# Side-chain changes in a minibinder against a bacterial four helix bundle protein

Target, a bacterial four helix bundle protein: MKFKYEDLEIWQLSLRLIKVVHELLKKLPSDEKYDLVSQGKRAIVSVALNIAEGSGRHTSKDFSAFVNRAVTSLLEVDAVLKIAIVLGYLTQADCVSASSLIEREYFKLVAFDKSLRKNPKRPHNKM

Starting binder: MEIFATEFLGAKINEKEITAEEAGEIIRDHEILGIYDTQHFYFIILAKETPDGDILVTLLEIEK

Modelled complex:
């Protein structure tokens, strides 16, 4: 069975981000396994899970609330990576691909939310 | 607006690559809801009313 959220660009991009972010977090030292690594993995997975859960809500207003949670989780991912750079675990060069994908995901989520707000009684649209 | 100078690497809408000429036509045919200048991209959020009265919202991505 294929669910509607699987066709959303914001969902598909979040899966690419999960892969990229998980690979980056492998570069952190083992003493961060239960701290920054855990926090980053939880945050990036939460982006995807909020999109999926929101797509199951009955109204665009409810879906929008989950989209906003996905944005918040995405900002947490960005912050984890920036903290890792400050602590010397990663370089900015290490994060170029993730940074690019985070920018795309962020503005796709913003545009998707605007679509929900402008069409409150319509089905979800692909972006 | 001359956002389509030869200095950008490419443009996409709905994950489809488009030419600078196509991007210009799309922008002229839509309402601009926002323009965002970021580290890797220019982003333009566009809206257009469809004949059915729906508001189609799209994201134009221009890679720097």
């Amino acid at each position: 069975m294929k669910f509607k959220y699987e066709d959303l660009e914001i969902w598909q991009l979040s899966l690419r981000l999960i892969k990229v972010v998980h690979e980056l977090l492998k570069k952190l030292p083992s003493d961060e396994k239960y701290d920054l690594v855990s926090q980053g993995k939880r945050a990036i997975v939460s982006v995807a899970l909020n999109i999926a859960e929101g797509s199951g809500r009955h109204t665009s207003k409810d879906f929008s609330a989950f989209v906003n949670r996905a944005v918040t989780s995405l900002l947490e991912v960005d912050a984890v990576l920036k903290i890792a750079i400050v602590l010397g675990y990663l370089t900015q060069a290490d994060c170029v691909s993730a940074s690019s994908l985070i920018e795309r995901e962020y503005f796709k989520l913003v545009a998707f939310d605007k679509s929900l707000r402008k069409n409150p009684k319509r089905p979800h649209n692909k972006m | 607006m001359e956002i389509f100078a030869t200095e950008f690497l490419g443009a996409k809408i709905n994950e489809k690559e488009i030419t600078a000429e196509e991007a210009g036509e799309i922008i002229r045919d839509h309402e601009i809801l926002g323009i965002y200048d970021t580290q890797h991209f220019y982003f333009i959020i566009l809206a257009k009313e469809t004949p059915d009265g729906d508001i189609l919202v799209t994201l134009l991505e221009i890679e720097k």

Every structure and effect described here is a computed prediction, with no binding measurements behind it.

## F41H and L59R

What happens when two hydrophobic binder residues turn polar?

Result: Predicted binding is greatly reduced. F41 rests on target S100 and R104, and L59 on target F107 and K108. The variant has no reliable pose. Arginine beside positive K108 may be unfavorable, though histidine could also contribute.

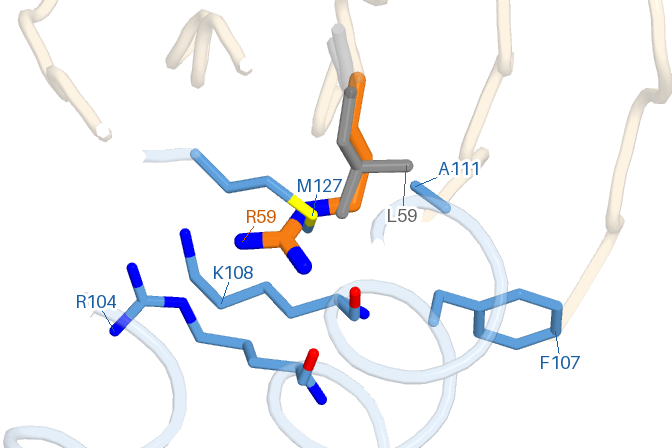
L59R overlaid on the parent pose near target F107 and K108, with the old side chain gray, the new one orange and target residues blue. Here and below, any dashes link polar atoms that lie close in one sampled model; the discussion ignores those that don't recur across predictions.

## E15Q and F43L

How does the binder respond to losing a charge and a ring?

Result: The model predicts greatly reduced binding. E15 forms salt bridges with target R104 and K108, while F43 lies against target E103, R104 and F107. Glutamine cannot pair charges and leucine offers less surface, either of which might explain why no dependable pose emerges.

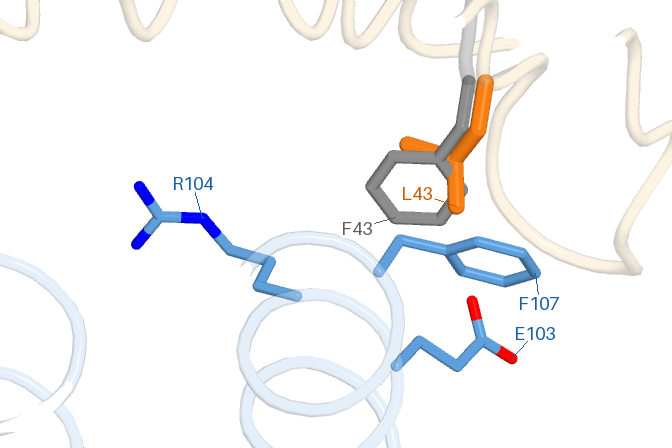
F43L overlaid on the parent pose by target E103, R104 and F107.

## L33Y and L59W

What do aromatic rings do in place of two leucines?

Result: Predicted binding is sharply reduced, and the binder's placement is uncertain. L33 touches target K118, and L59 meets target F107 and K108. Larger, more rigid side chains may fit these strand positions poorly.

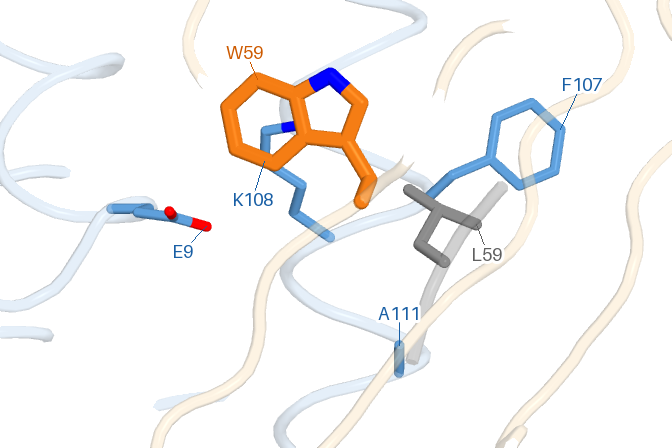
L59W near target F107, K108 and A111.

## L33I and E61Q

How do two changes that preserve size fare?

Result: Binding is predicted to be much reduced, with no trustworthy pose. Isoleucine keeps position 33 hydrophobic beside target K118, but glutamine removes the charge that E61 pairs with target R104 and K108. That loss is a plausible cause, though it is not tested alone.

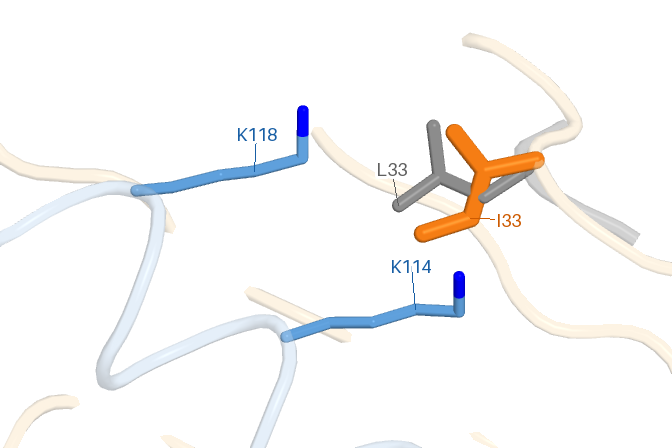
L33I overlaid on the parent pose by target K114 and K118.

## A11P and Q39E

What follows from placing proline in one binder loop and glutamate in another?

Result: Predicted binding is improved. A11 has no stable contact, whereas P11 nestles against target F112 and H124. Nearby, binder T6 gains a hydrogen bond to target K108, and binder F8 settles on target K108 and A111. Proline may stiffen the loop in a useful shape. E39 keeps the backbone hydrogen bond to target E103 despite their like charges. The two effects cannot be separated, and this variant becomes the parent sequence.

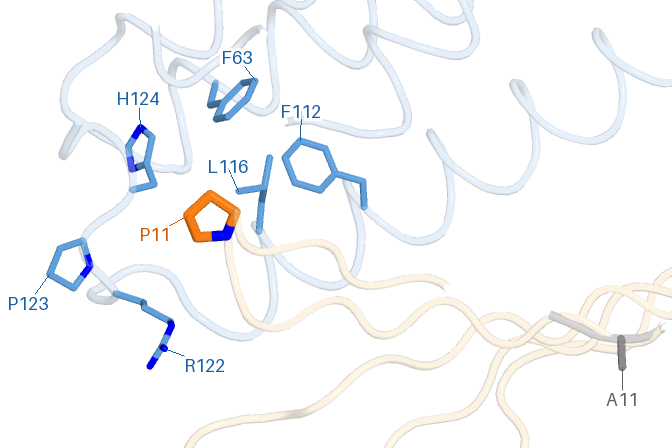
A11P near target F112 and H124, with the old binder overlaid on the new pose.

## P11I and K12L

What if that loop and the adjoining strand become more hydrophobic?

Result: Modelled binding is greatly reduced. Unlike P11, I11 makes no lasting contact with target F112 or H124, and position 12 has no stable contact as either lysine or leucine. Binder T6 and F8 also lose their hold on target K108, consistent with proline organizing this region.

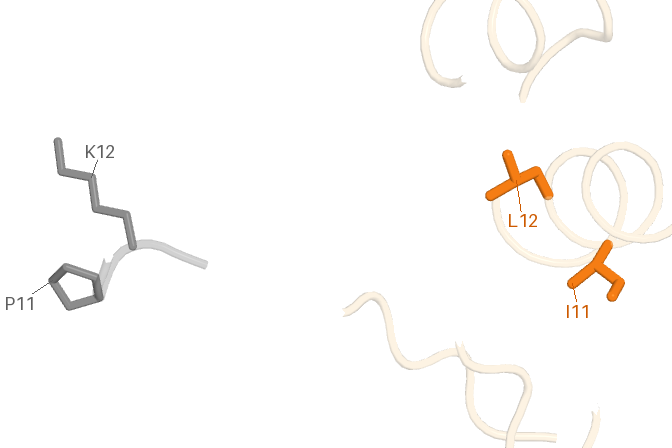
P11I and K12L, with the old binder overlaid on the new pose and no target residue close enough to draw.

## I13P and E15D

What comes of a proline and a shorter acid in the binder's second strand?

Result: Predicted binding is essentially unchanged. I13 sits against target L8, I10 and F112, while P13 only grazes target E9. D15 keeps the salt bridge to target R104 but not K108. The contacts do not explain why these losses cost so little, and the parent sequence stays.

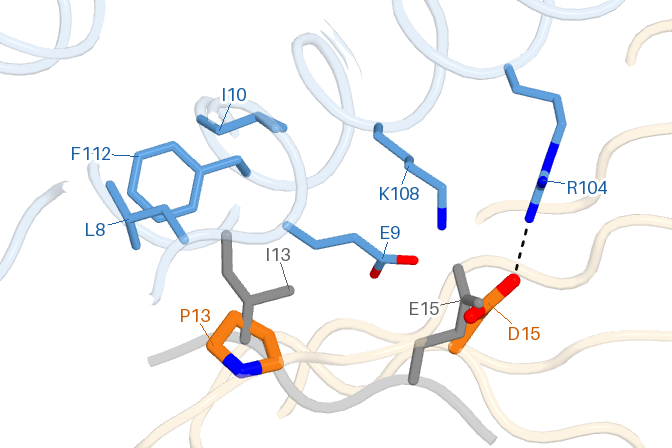
E15D and I13P among target L8, E9, I10, R104, K108 and F112.

## E39A and E61Q

What is the effect of neutralizing two binder glutamates?

Result: Expected binding is greatly reduced, and no convincing pose is found. E39 bonds to target E103 through its backbone, which alanine could also do. E61 needs its charge for salt bridges with target R104 and K108. Both variants containing E61Q fare badly, making it the likelier cause.

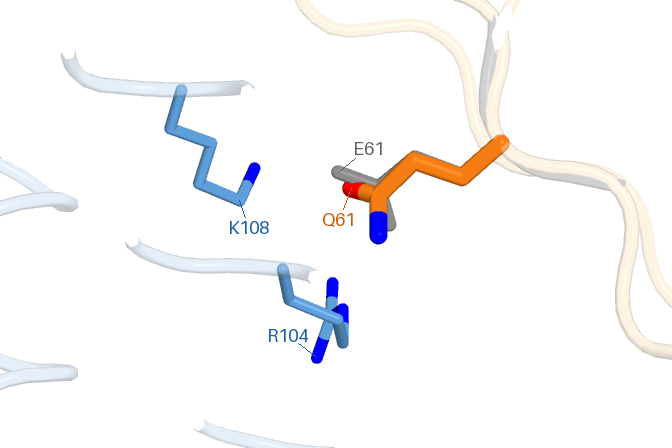
E61Q overlaid on the parent pose by target R104 and K108.

## E15H and L59Q

How do histidine and glutamine serve opposite target K108?

Result: Predicted binding is heavily reduced, with the pose left unresolved. Histidine lacks the negative charge E15 presents to target R104 and K108, and glutamine puts a polar group where L59 covers target F107. Either could weaken this patch.

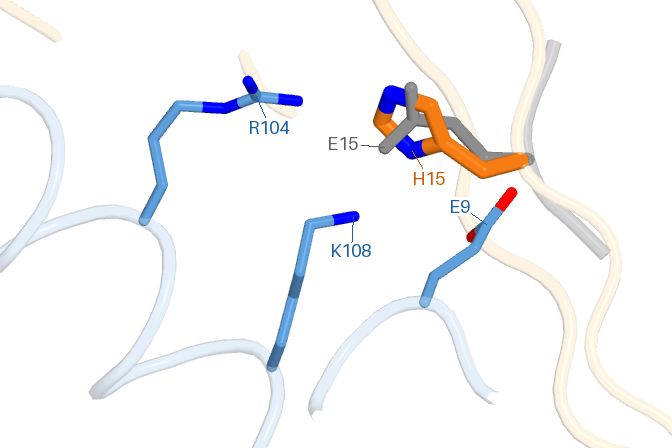
E15H overlaid on the parent pose by target E9, R104 and K108.

## I13M and L33E

What do a flexible methionine and an added acid bring?

Result: The prediction is for improved binding. M13 retains the contacts of I13 with target L8, I10 and F112 and adds target E9. Where L33 only brushes target K114 and K118, E33 forms salt bridges with both. Binder F8 also gains target S115, and binder V57 gains target K118. Either change could be responsible, and both enter the parent sequence.

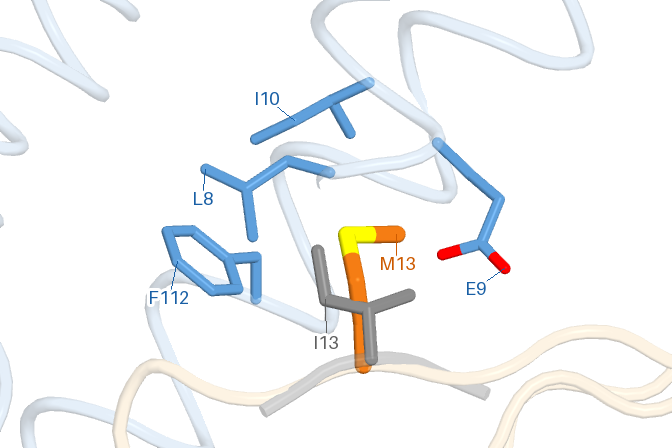
I13M beside target L8, E9, I10 and F112.

## F4E and L9E

How do acids fare in the binder's first strand?

Result: Predicted binding is greatly reduced, without a credible pose. F4 only skims target R104, and L9 skims target S115 and R122. Although nearby arginines might seem to suit glutamate, these hydrophobic residues may be needed to support the binder's own fold.

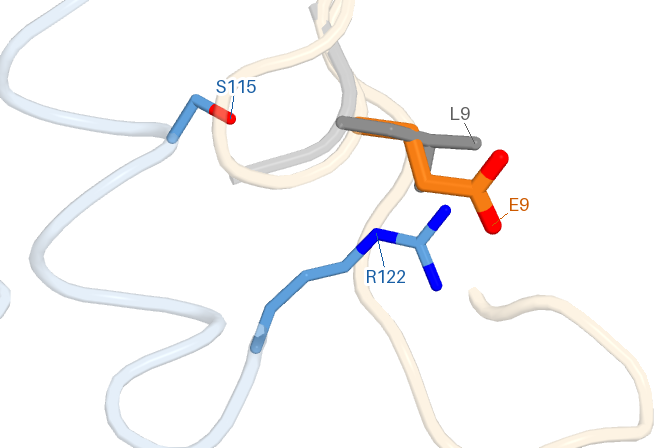
L9E overlaid on the parent pose by target S115 and R122.

## L9M and E39K

What about a similar hydrophobic residue paired with a charge reversal?

Result: Computed binding is much reduced, and the binder has no settled placement. L9 has little contact with target S115 and R122 to lose, and lysine at 39 might be expected to attract target E103. The contacts leave this outcome unexplained.

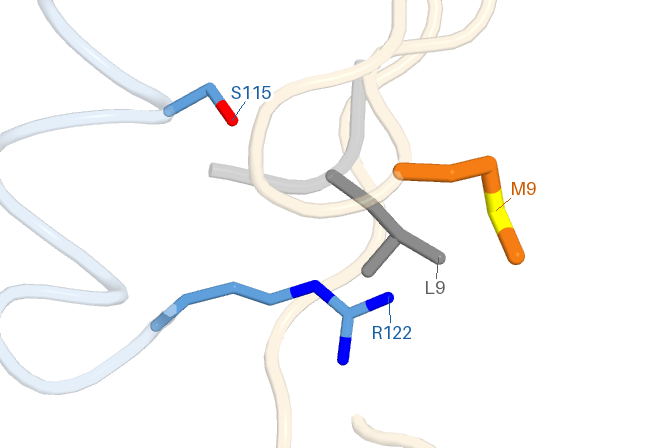
L9M overlaid on the parent pose by target S115 and R122.

## D54E and V57T

What do a longer acid and a hydroxyl do in the binder's fifth strand?

Result: Binding is predicted to be about unchanged. E54 preserves the salt bridge of D54 with target R122. T57, shaped much like valine, still meets target A111 but loses S115 and K118. Both changes appear tolerated, though neither is kept.

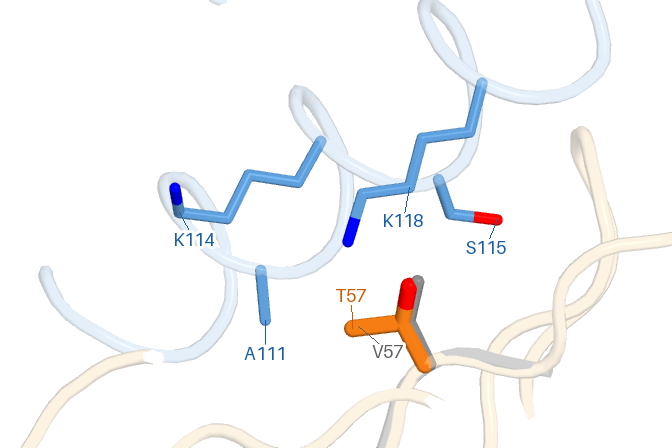
V57T near target A111, K114, S115 and K118.

## T6E and V57A

What happens when one strand gains charge and another loses bulk?

Result: Predicted binding is steeply reduced, with no firm pose. T6 hydrogen-bonds to target K108, and V57 covers target A111, S115 and K118. Alanine may leave a gap that threonine fills, or glutamate may fit poorly at 6 despite the nearby lysine.

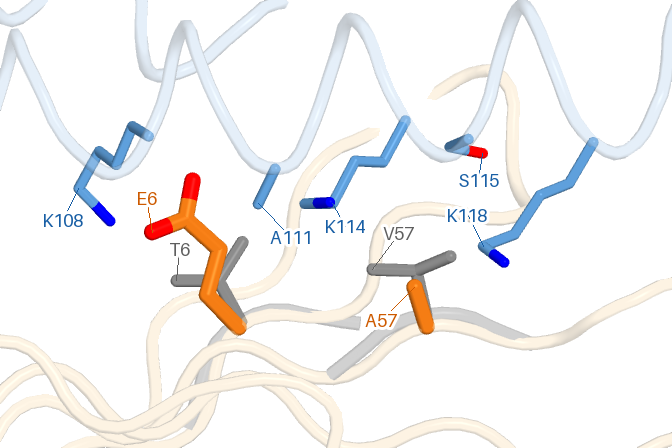
V57A and T6E overlaid on the parent pose near target K108, A111, S115 and K118.

## E33Q and F43W

How does an amide at 33 combine with a larger ring at 43?

Result: Predicted binding is reduced. Q33 trades salt bridges with target K114 and K118 for a hydrogen bond to K118. W43 keeps the packing on target E103, R104 and F107 and adds a hydrogen bond to E103. However, binder E15 loses its salt bridge to R104 and binder E39 its backbone bond to E103, suggesting that tryptophan disturbs its neighbors.

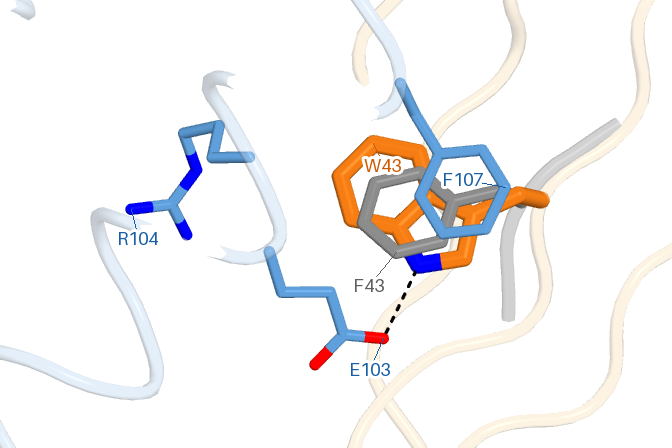
F43W against target E103, R104 and F107.

## T38V and E61D

What follows from removing a hydroxyl and shortening an acid?

Result: Modelled binding is greatly reduced, and the binder shifts position. T38 hydrogen-bonds to target E103 and touches F107, while E61 pairs with target R104 and K108. Neither replacement keeps a stable contact. Valine's side chain cannot hydrogen-bond, and aspartate may be too short.

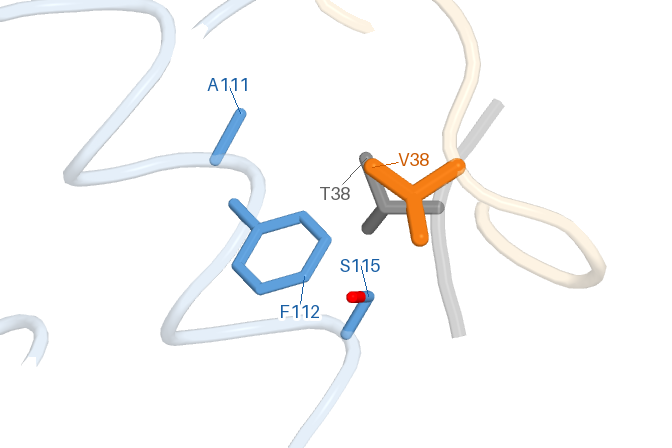
T38V near target A111, F112 and S115, with the old binder overlaid on the new pose.

## M13L and E61L

How does leucine do at both positions?

Result: Predicted binding is greatly reduced, and the pose is unreliable. M13 lies against target L8, E9, I10 and F112, but this position has accommodated isoleucine and proline. Losing the salt bridges from E61 to target R104 and K108 seems the likelier explanation.

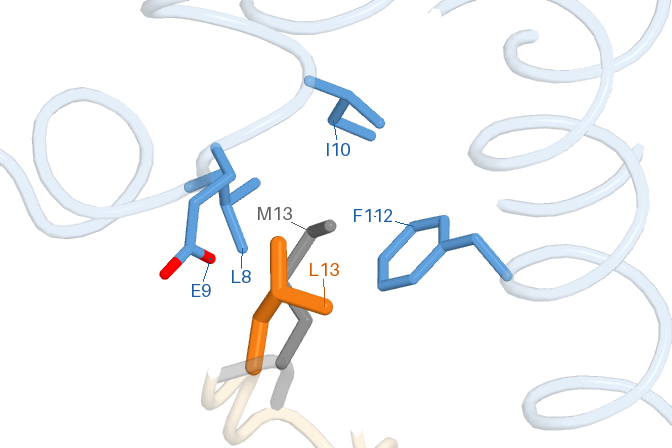
M13L overlaid on the parent pose by target L8, E9, I10 and F112.

## F4M and E33L

What if methionine replaces a ring and leucine returns to 33?

Result: Predicted binding is practically unchanged. M4, like F4, makes only glancing contact with target R104. L33 gives up the salt bridges to target K114 and K118, suggesting that they are dispensable, unless M4 compensates. The parent sequence is retained.

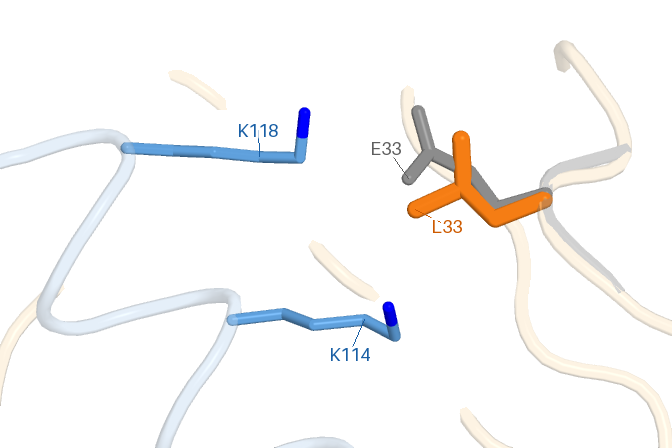
E33L beside target K114 and K118.

## The overall best design

The best design carries A11P, I13M, L33E and Q39E. Its modelled interface is confident, and its predicted binding is greatly improved over the starting binder.

Final binder: MEIFATEFLGPKMNEKEITAEEAGEIIRDHEIEGIYDTEHFYFIILAKETPDGDILVTLLEIEK

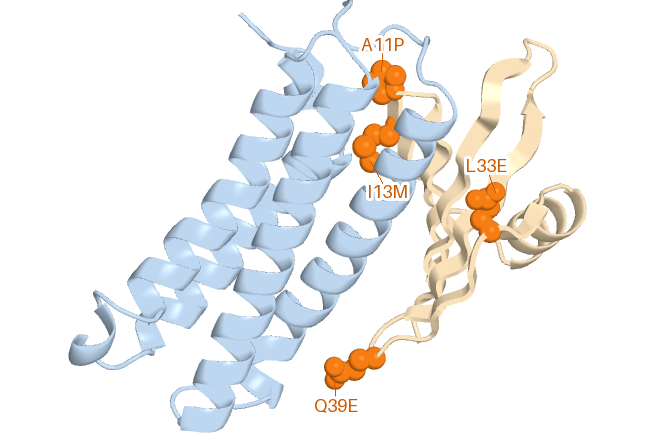
The final complex, with the target pale blue, the binder pale orange and side chains that differ from the start as orange spheres.

## What this target wants from a binder

The predictions favor a sheet that covers the target helix around F107 and A111, with phenylalanines at binder 8, 41 and 43, leucine at 59 and a valine-sized residue at 57. They favor acids facing target R104 and K108: glutamate at binder 61, and glutamate or aspartate at 15. Either acid at binder 54 pairs with target R122, while the charge at binder 33 seems optional.

Proline is favored at binder 11, packing against target F63, L116, R122 and H124 in the final model. Threonines at binder 6 and 38 supply hydrogen bonds to target K108 and E103, and binder H40 bonds to target S99 and E103.

Because the changes come in pairs, individual effects remain inferences. The predictions argue against neutralizing binder 15, neutralizing or shortening 61, placing polar or bulky residues at 59, shrinking 57 to alanine, and adding acids at 4 and 9 simply because target arginines lie nearby.